Side-chain edits to a nanobody modelled against a plant EH domain

The surface that the nanobody covers on its target, the EH domain of EH domain-containing protein 1 from Arabidopsis thaliana, is mostly helical. It mixes nonpolar side chains with glutamine, serine and threonine, and reaches the amino-terminal end of the sequence shown. All structures here are computed, and every gain, loss or unchanged result is likewise a calculated estimate rather than a measurement.

Target sequence: NQMIYKEWFEFSDSDGDGRITGNDAIKFFTMSNLPRPELKQIWAIADSKRQGYLGFKEFIVAMQLVSLAQTGHEISHEV

Starting nanobody sequence: QVQLQESGGGLVQAGGSLRLSCAASGTDFSVFPWGWYRQAPGKQREWVAGILSNGLTFYADFVKGRFTISRDNAKNTVFLQMNSLKPEDTAVYYCNRPLPFQKESDFPWGKGTQVTVSS

Computed backbone of the complex, before any changes:
Amino acid sequence: NQMIYKEWFEFSDSDGDGRITGNDAIKFFTMSNLPRPELKQIWAIADSKRQGYLGFKEFIVAMQLVSLAQTGHEISHEV
Amino acid sequence: QVQLQESGGGLVQAGGSLRLSCAASGTDFSVFPWGWYRQAPGKQREWVAGILSNGLTFYADFVKGRFTISRDNAKNTVFLQMNSLKPEDTAVYYCNRPLPFQKESDFPWGKGTQVTVSS
């Protein structure tokens, strides 16, 4: 449900401005135990507009990709 | 309590097609990602495909364009269209709802649906 993602968003948003920066993301990405190349791909997919931060909707995409990658699979974008 | 029911498996000749379905209940289906997994006898369960709540799709390398994952949020159902099936695709197929930082052993696995591909 949305509450899980909202809780993670608020935890990650260090200054409470509604934006998850790359620095904010490092801590929870580190907790994922995923390799840096996968984390870079996850960020690139989530921050598709290249804004340098994630809003709540973009953060949900990032966390969903983390959950898929944690099942032992590399993330690859396919259209 | 999340409950999952896979269906659509069966016996098919190599080169054939099957469409698997997974009906989910006990969860807000539309806000979560969904995945298909498979397990052949004596092997570890492996990820096959995933679909995000925004509709983006992802596939394991061995799929090579033969399978298509899709979802119907109105029916709380995720699908796997499998084409050009090979004997190597023989396995029990499972769906699941991955969550971040969750151990795989805590996933609400269903009974799965058997896919058998004869040569």

Residues are numbered sequentially along each chain, without an antibody numbering scheme. At the start, the binder's CDR1 loop lies against target Asn1, Tyr5 and Gln64, and CDR2 covers target Ile45, Gln64, Leu65 and Leu68. CDR3 spans target Trp8, Met31, Ser32 and a helical stretch from Met63 to Thr71. Each step makes one edit to the current lead, initially the starting design, and is judged against it.

Step 1 changes binder Leu56 to Arg in CDR2, an edit predicted to be harmful. Both side chains only graze target Ile45, so the arginine brings a charge without finding a partner for it. Nearby, binder Leu52 stops packing against target Leu68, and this indirect loss may account for the decline. Leu56 stays.

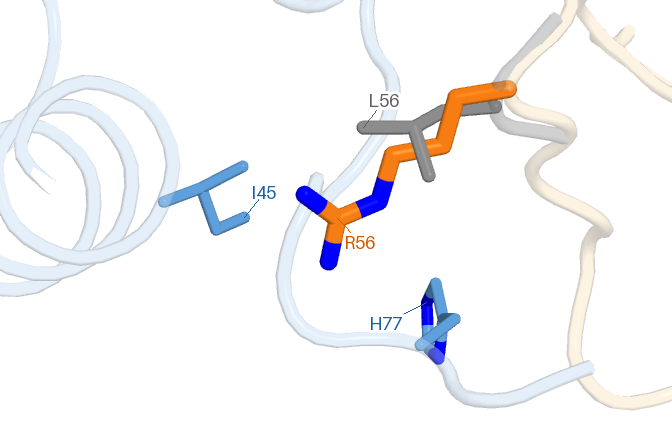
Binder Leu56 to Arg near target Ile45 and His77, with the old side chain in gray, the new one in orange and target residues in blue. Here and below, any dashes link polar atoms that lie close in one sampled model; a bond that most other predictions lack is treated as absent in the text.

In step 2, Phe107 to Leu in the binder's CDR3 is predicted to be helpful. The phenylalanine rests against target Thr71, which the smaller leucine hardly reaches, while binder Pro100 gains a contact with target Tyr5. Removing the ring may let the loop settle better elsewhere, since the edited residue itself loses contact. This variant becomes the current lead.

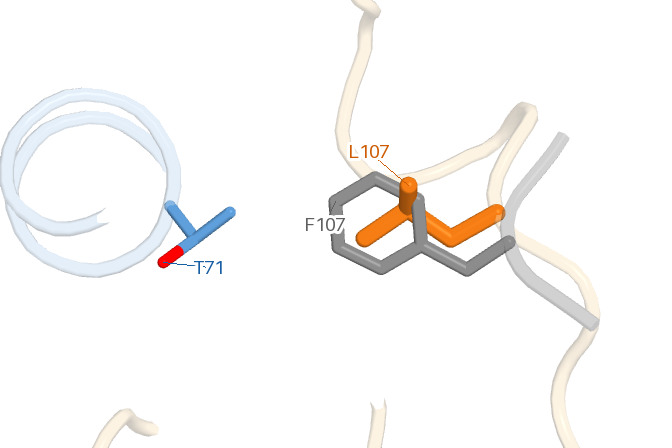
Binder Phe107 to Leu beside target Thr71.

Step 3 takes Phe101 to Ser, also in CDR3, and the prediction is that this is very harmful. In the current lead, the ring nestles among target Trp8, Phe28, Met31, Ser32 and Met63. Serine keeps the backbone hydrogen bond to target Gln70 but gives up all of that packing, and binder Pro100 leaves target Tyr5. A new backbone hydrogen bond from binder Pro98 to target Ser67 does not compensate. The likely cost is a largely hydrophobic pocket left unfilled, and the edit is dropped.

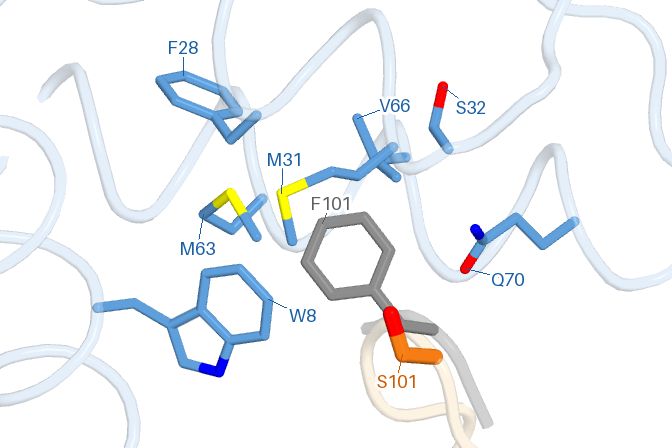
Binder Phe101 to Ser among target Trp8, Phe28, Met31, Ser32, Met63, Val66 and Gln70.

Phe101 to Pro, in step 4, is predicted to be severely harmful. The variant cannot be placed on the target with confidence, so no new contacts can be described. Proline is nonpolar, but it is probably too short to fill the pocket. It also restricts the backbone and lacks an amide hydrogen, which could matter at a position whose backbone bonds to target Gln70. Phe101 is retained.

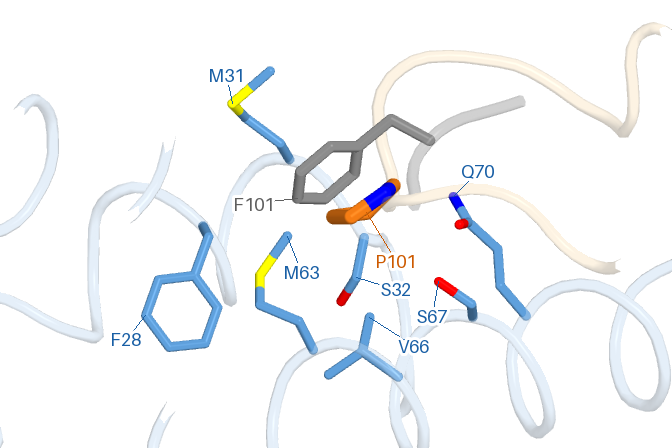
Binder Phe101 to Pro with target Phe28, Met31, Ser32, Met63, Val66, Ser67 and Gln70.

Step 5 converts Gly50 to Asp in the binder's CDR2, with a strongly harmful predicted effect. Glycine makes only glancing contact with target Leu68, whereas aspartate presses against Leu68 and His73 and hydrogen-bonds to the histidine. Binder Tyr37 and Trp47 also engage His73, and binder Pro33 meets Leu68. However, Tyr37 loses its packing and hydrogen bond with target Thr71, and binder Phe58 leaves target Ile45. A carboxylate crowded against a leucine, together with this rearrangement, plausibly outweighs the added contacts. Gly50 stays.

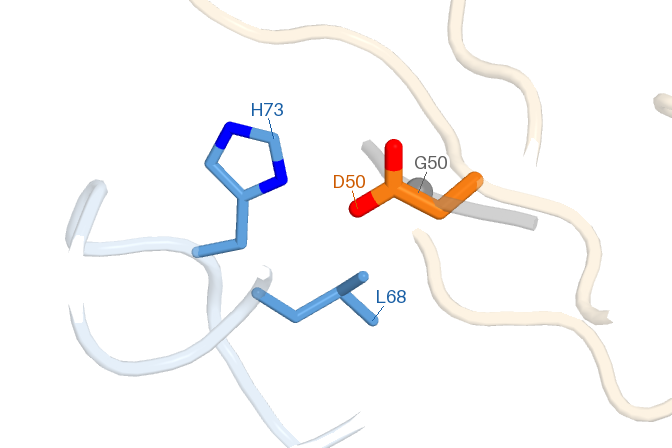
Binder Gly50 to Asp next to target Leu68 and His73.

For step 6, the edit is Glu104 to Asp in CDR3, and it is predicted to be harmless, with no appreciable gain. The shorter acid trades packing on target Ile75 for a backbone hydrogen bond to target Glu74. The exchange appears roughly even, and the current lead is unchanged.

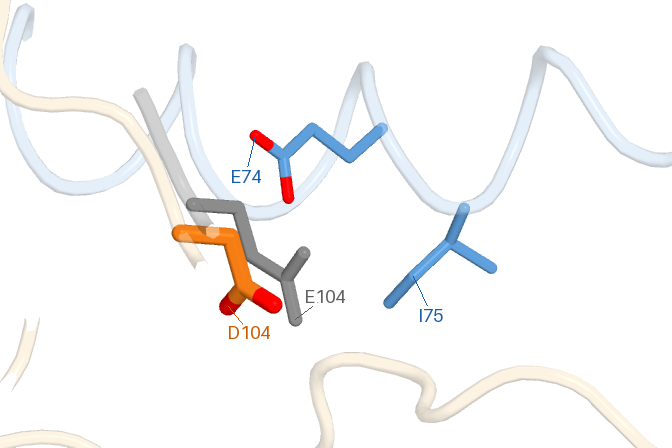
Binder Glu104 to Asp near target Glu74 and Ile75.

Step 7 tries Glu104 to Leu, for which the predicted effect is neutral. Leucine keeps the contact with target Ile75, adds packing on Thr71 and Glu74, and forms a backbone hydrogen bond to Glu74, while binder Pro100 loses target Tyr5. Two acids and a hydrophobic residue fare alike here, suggesting that the position contributes little on balance. Glu104 is kept.

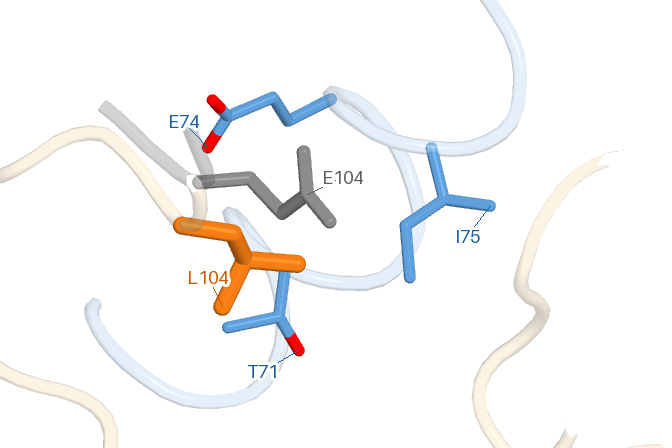
Binder Glu104 to Leu alongside target Thr71, Glu74 and Ile75.

In step 8, Phe32 to Trp in the binder's CDR1 is predicted to be harmful. The larger ring still lies on target Tyr5 but contacts Ile4 in place of Asn1, and binder Pro100 loses its own contact with Tyr5. The extra bulk may disturb how CDR1 and CDR3 share this end of the site. The edit is not carried forward.

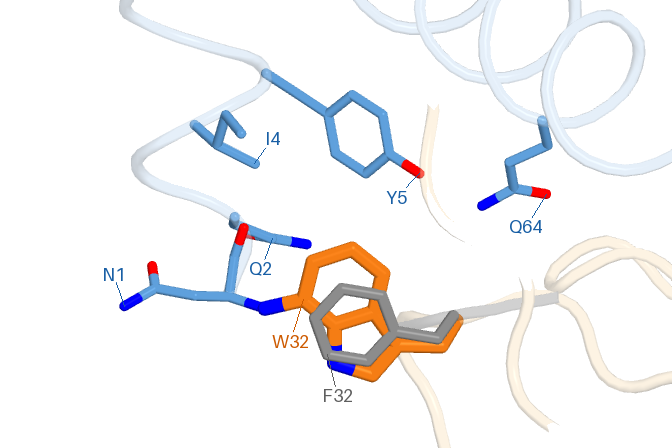
Binder Phe32 to Trp with target Asn1, Gln2, Ile4, Tyr5 and Gln64.

Step 9 changes Leu52 to Arg in CDR2, and the harm predicted is large. The leucine sits against target Gln64, Leu65 and Leu68, whereas the arginine variant yields no reliable model of the complex. A long, charged side chain is presumably a poor match for a patch formed largely by leucines. Leu52 remains.

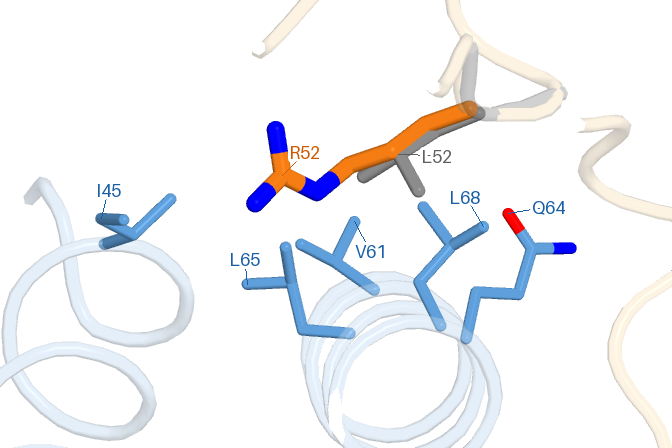
Binder Leu52 to Arg, overlaid on the earlier design's pose, with target Ile45, Val61, Gln64, Leu65 and Leu68.

Step 10 returns to CDR3 with Phe101 to Met, which is predicted to be helpful. Methionine keeps the packing on target Trp8, Phe28, Met31 and Ser32 and the backbone hydrogen bond to Gln70. It no longer contacts target Met63, and binder Phe32 loses target Asn1, so the contacts alone do not explain the gain. Taken with the serine and proline variants, the result suggests that the pocket needs a large nonpolar side chain, and that a flexible one may fit more comfortably than a rigid ring. The current lead now carries Met101 and Leu107.

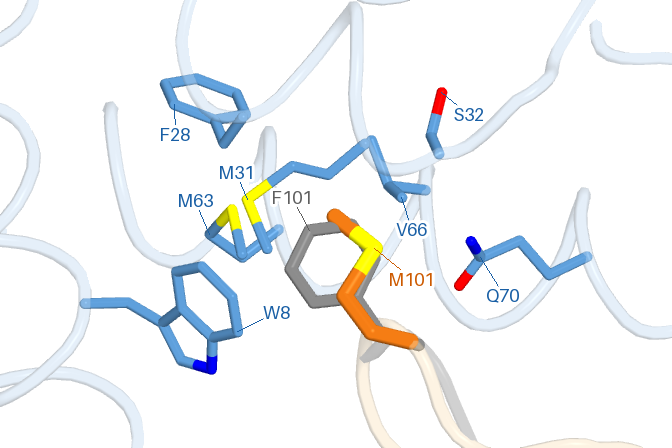
Binder Phe101 to Met among target Trp8, Phe28, Met31, Ser32, Met63, Val66 and Gln70.

Pro98 to Gly, the CDR3 edit in step 11, is predicted to be very harmful. Proline lies against target Ser67 and Leu68, which glycine scarcely reaches. Binder Pro33 and Leu107 gain contacts with target Leu68 and Thr71, respectively, but binder Val31 loses target Gln2, and binder Phe32 and Pro100 both lose target Tyr5. These scattered changes suggest that the proline shapes the loop as well as providing a packing surface. It is retained.

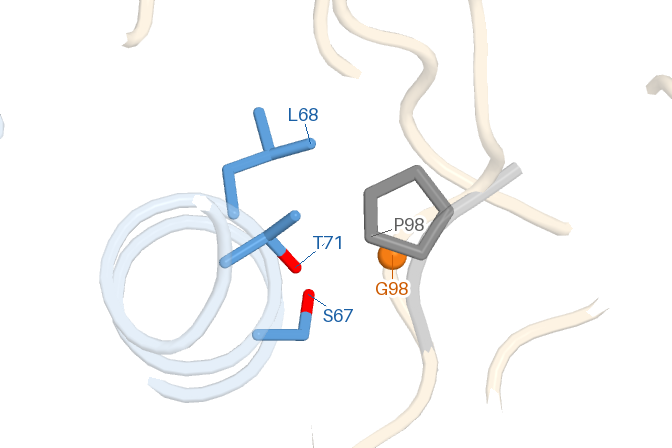
Binder Pro98 to Gly beside target Ser67, Leu68 and Thr71.

Step 12 applies Phe32 to Trp again, now with Met101 present, and the prediction is a harmful effect. Tryptophan adds target Ile4 to the existing contact with Tyr5, while binder Val31 loses target Asn1. In both backgrounds, reaching Ile4 comes with the loss of a neighbor's contact, consistent with a ring too large for this spot. Phe32 stays.

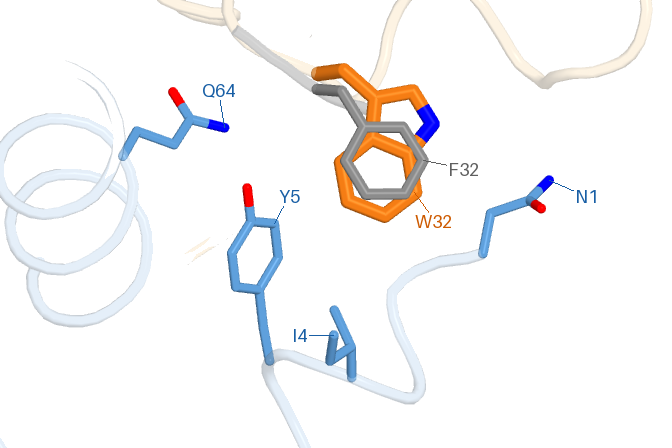
Binder Phe32 to Trp with target Asn1, Ile4, Tyr5 and Gln64.

In step 13, Thr57 to Ser in CDR2 is predicted to be harmless and leaves the design about level. Neither residue makes a lasting contact with the target, so removing a methyl group probably has little bearing on the interface. The current lead stands.

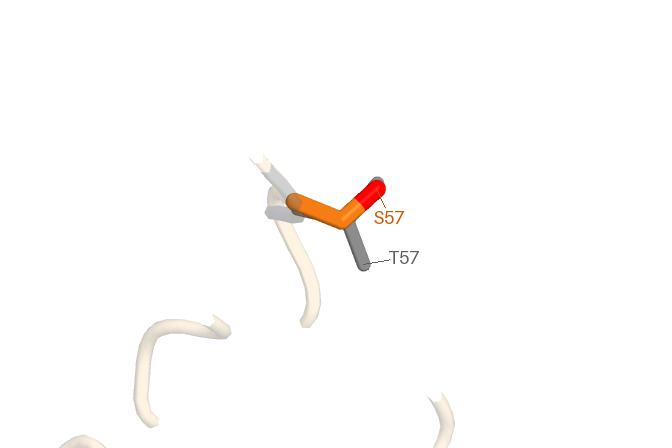
Binder Thr57 to Ser, with no target residue close enough to be drawn.

Step 14 changes Phe58 to Met in CDR2, and little difference is predicted. Methionine keeps the contact with target Leu65 and exchanges Ile45 for Leu68, which binder Pro33 now also touches. One large nonpolar side chain seems able to stand in for another on this hydrophobic patch. With nothing gained, Phe58 is kept.

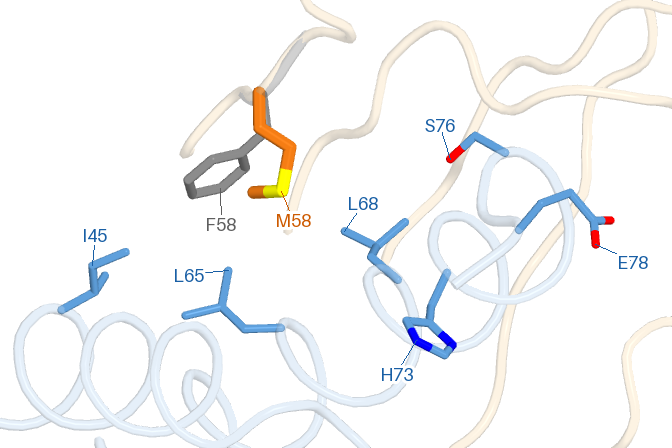
Binder Phe58 to Met with target Ile45, Leu65, Leu68, His73, Ser76 and Glu78.

Tyr59 to Met, made in CDR2 in step 15, has a neutral predicted outcome. Neither the tyrosine nor the methionine engages the target consistently, which probably explains the tolerance. The edit is not adopted.

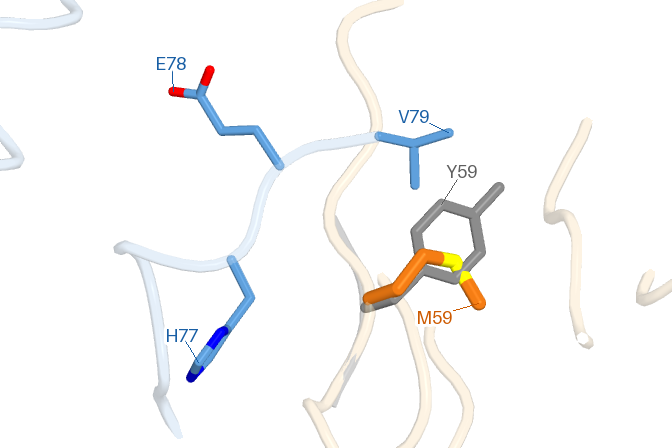
Binder Tyr59 to Met, shown with target His77, Glu78 and Val79.

Step 16 takes Pro100 to Glu in CDR3 and is predicted to be severely harmful. The proline fits against target Tyr5, Met63 and Ser67, but with glutamate no dependable arrangement of the complex emerges. The edit probably both loosens the backbone next to binder Met101 and brings a charge to a largely nonpolar surface, and these effects cannot be separated. Pro100 stays.

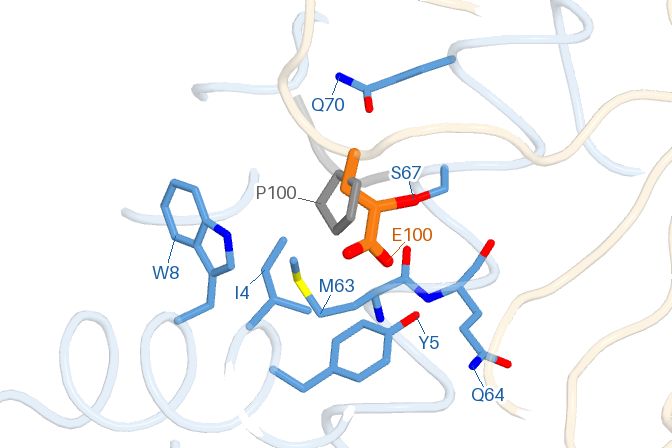
Binder Pro100 to Glu with target Ile4, Tyr5, Trp8, Met63, Gln64, Ser67 and Gln70.

The best design overall is the lead from step 10, carrying Phe107 to Leu and Phe101 to Met. It is predicted to improve on the starting nanobody, and its interface is modelled with confidence.

Final nanobody sequence: QVQLQESGGGLVQAGGSLRLSCAASGTDFSVFPWGWYRQAPGKQREWVAGILSNGLTFYADFVKGRFTISRDNAKNTVFLQMNSLKPEDTAVYYCNRPLPMQKESDLPWGKGTQVTVSS

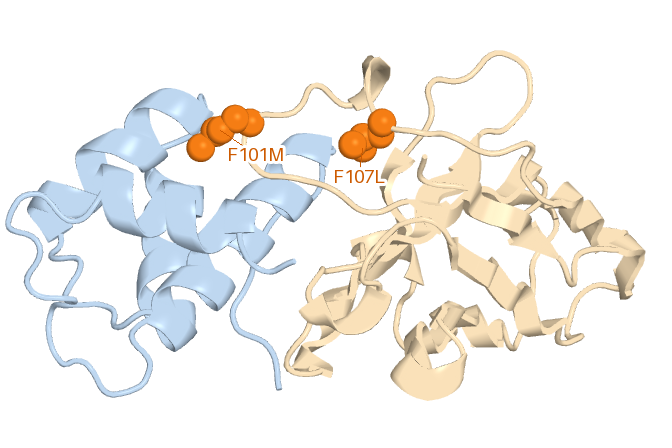
The whole final complex, with the target in pale blue, the binder in pale orange and the side chains that differ from the start as orange spheres.

Against this target, the predictions favor a large nonpolar side chain at binder position 101, filling the pocket of target Trp8, Phe28, Met31 and Ser32. Methionine does best among the residues tried. They also favor keeping binder Pro98 and Pro100 against the target helix bearing Met63, Ser67 and Leu68, and binder Leu52 on target Gln64, Leu65 and Leu68. Phenylalanine is preferred to tryptophan at binder position 32, beside target Tyr5, and leucine to phenylalanine at 107. Binder position 58 accepts phenylalanine or methionine, while 57, 59 and 104 tolerate the edits tried. The final model also has hydrogen bonds from binder Val31 and Ser53 to target Gln64, from binder Tyr37 to target Thr71 and from the backbone of binder Met101 to target Gln70, though no step isolates their value.

The predictions argue against serine or proline at binder position 101, glycine at 98, and the charged residues tried at 50, 52, 56 and 100. More broadly, they favor well-fitted nonpolar packing over simply adding contacts, since new contacts at one position can come at the expense of others nearby.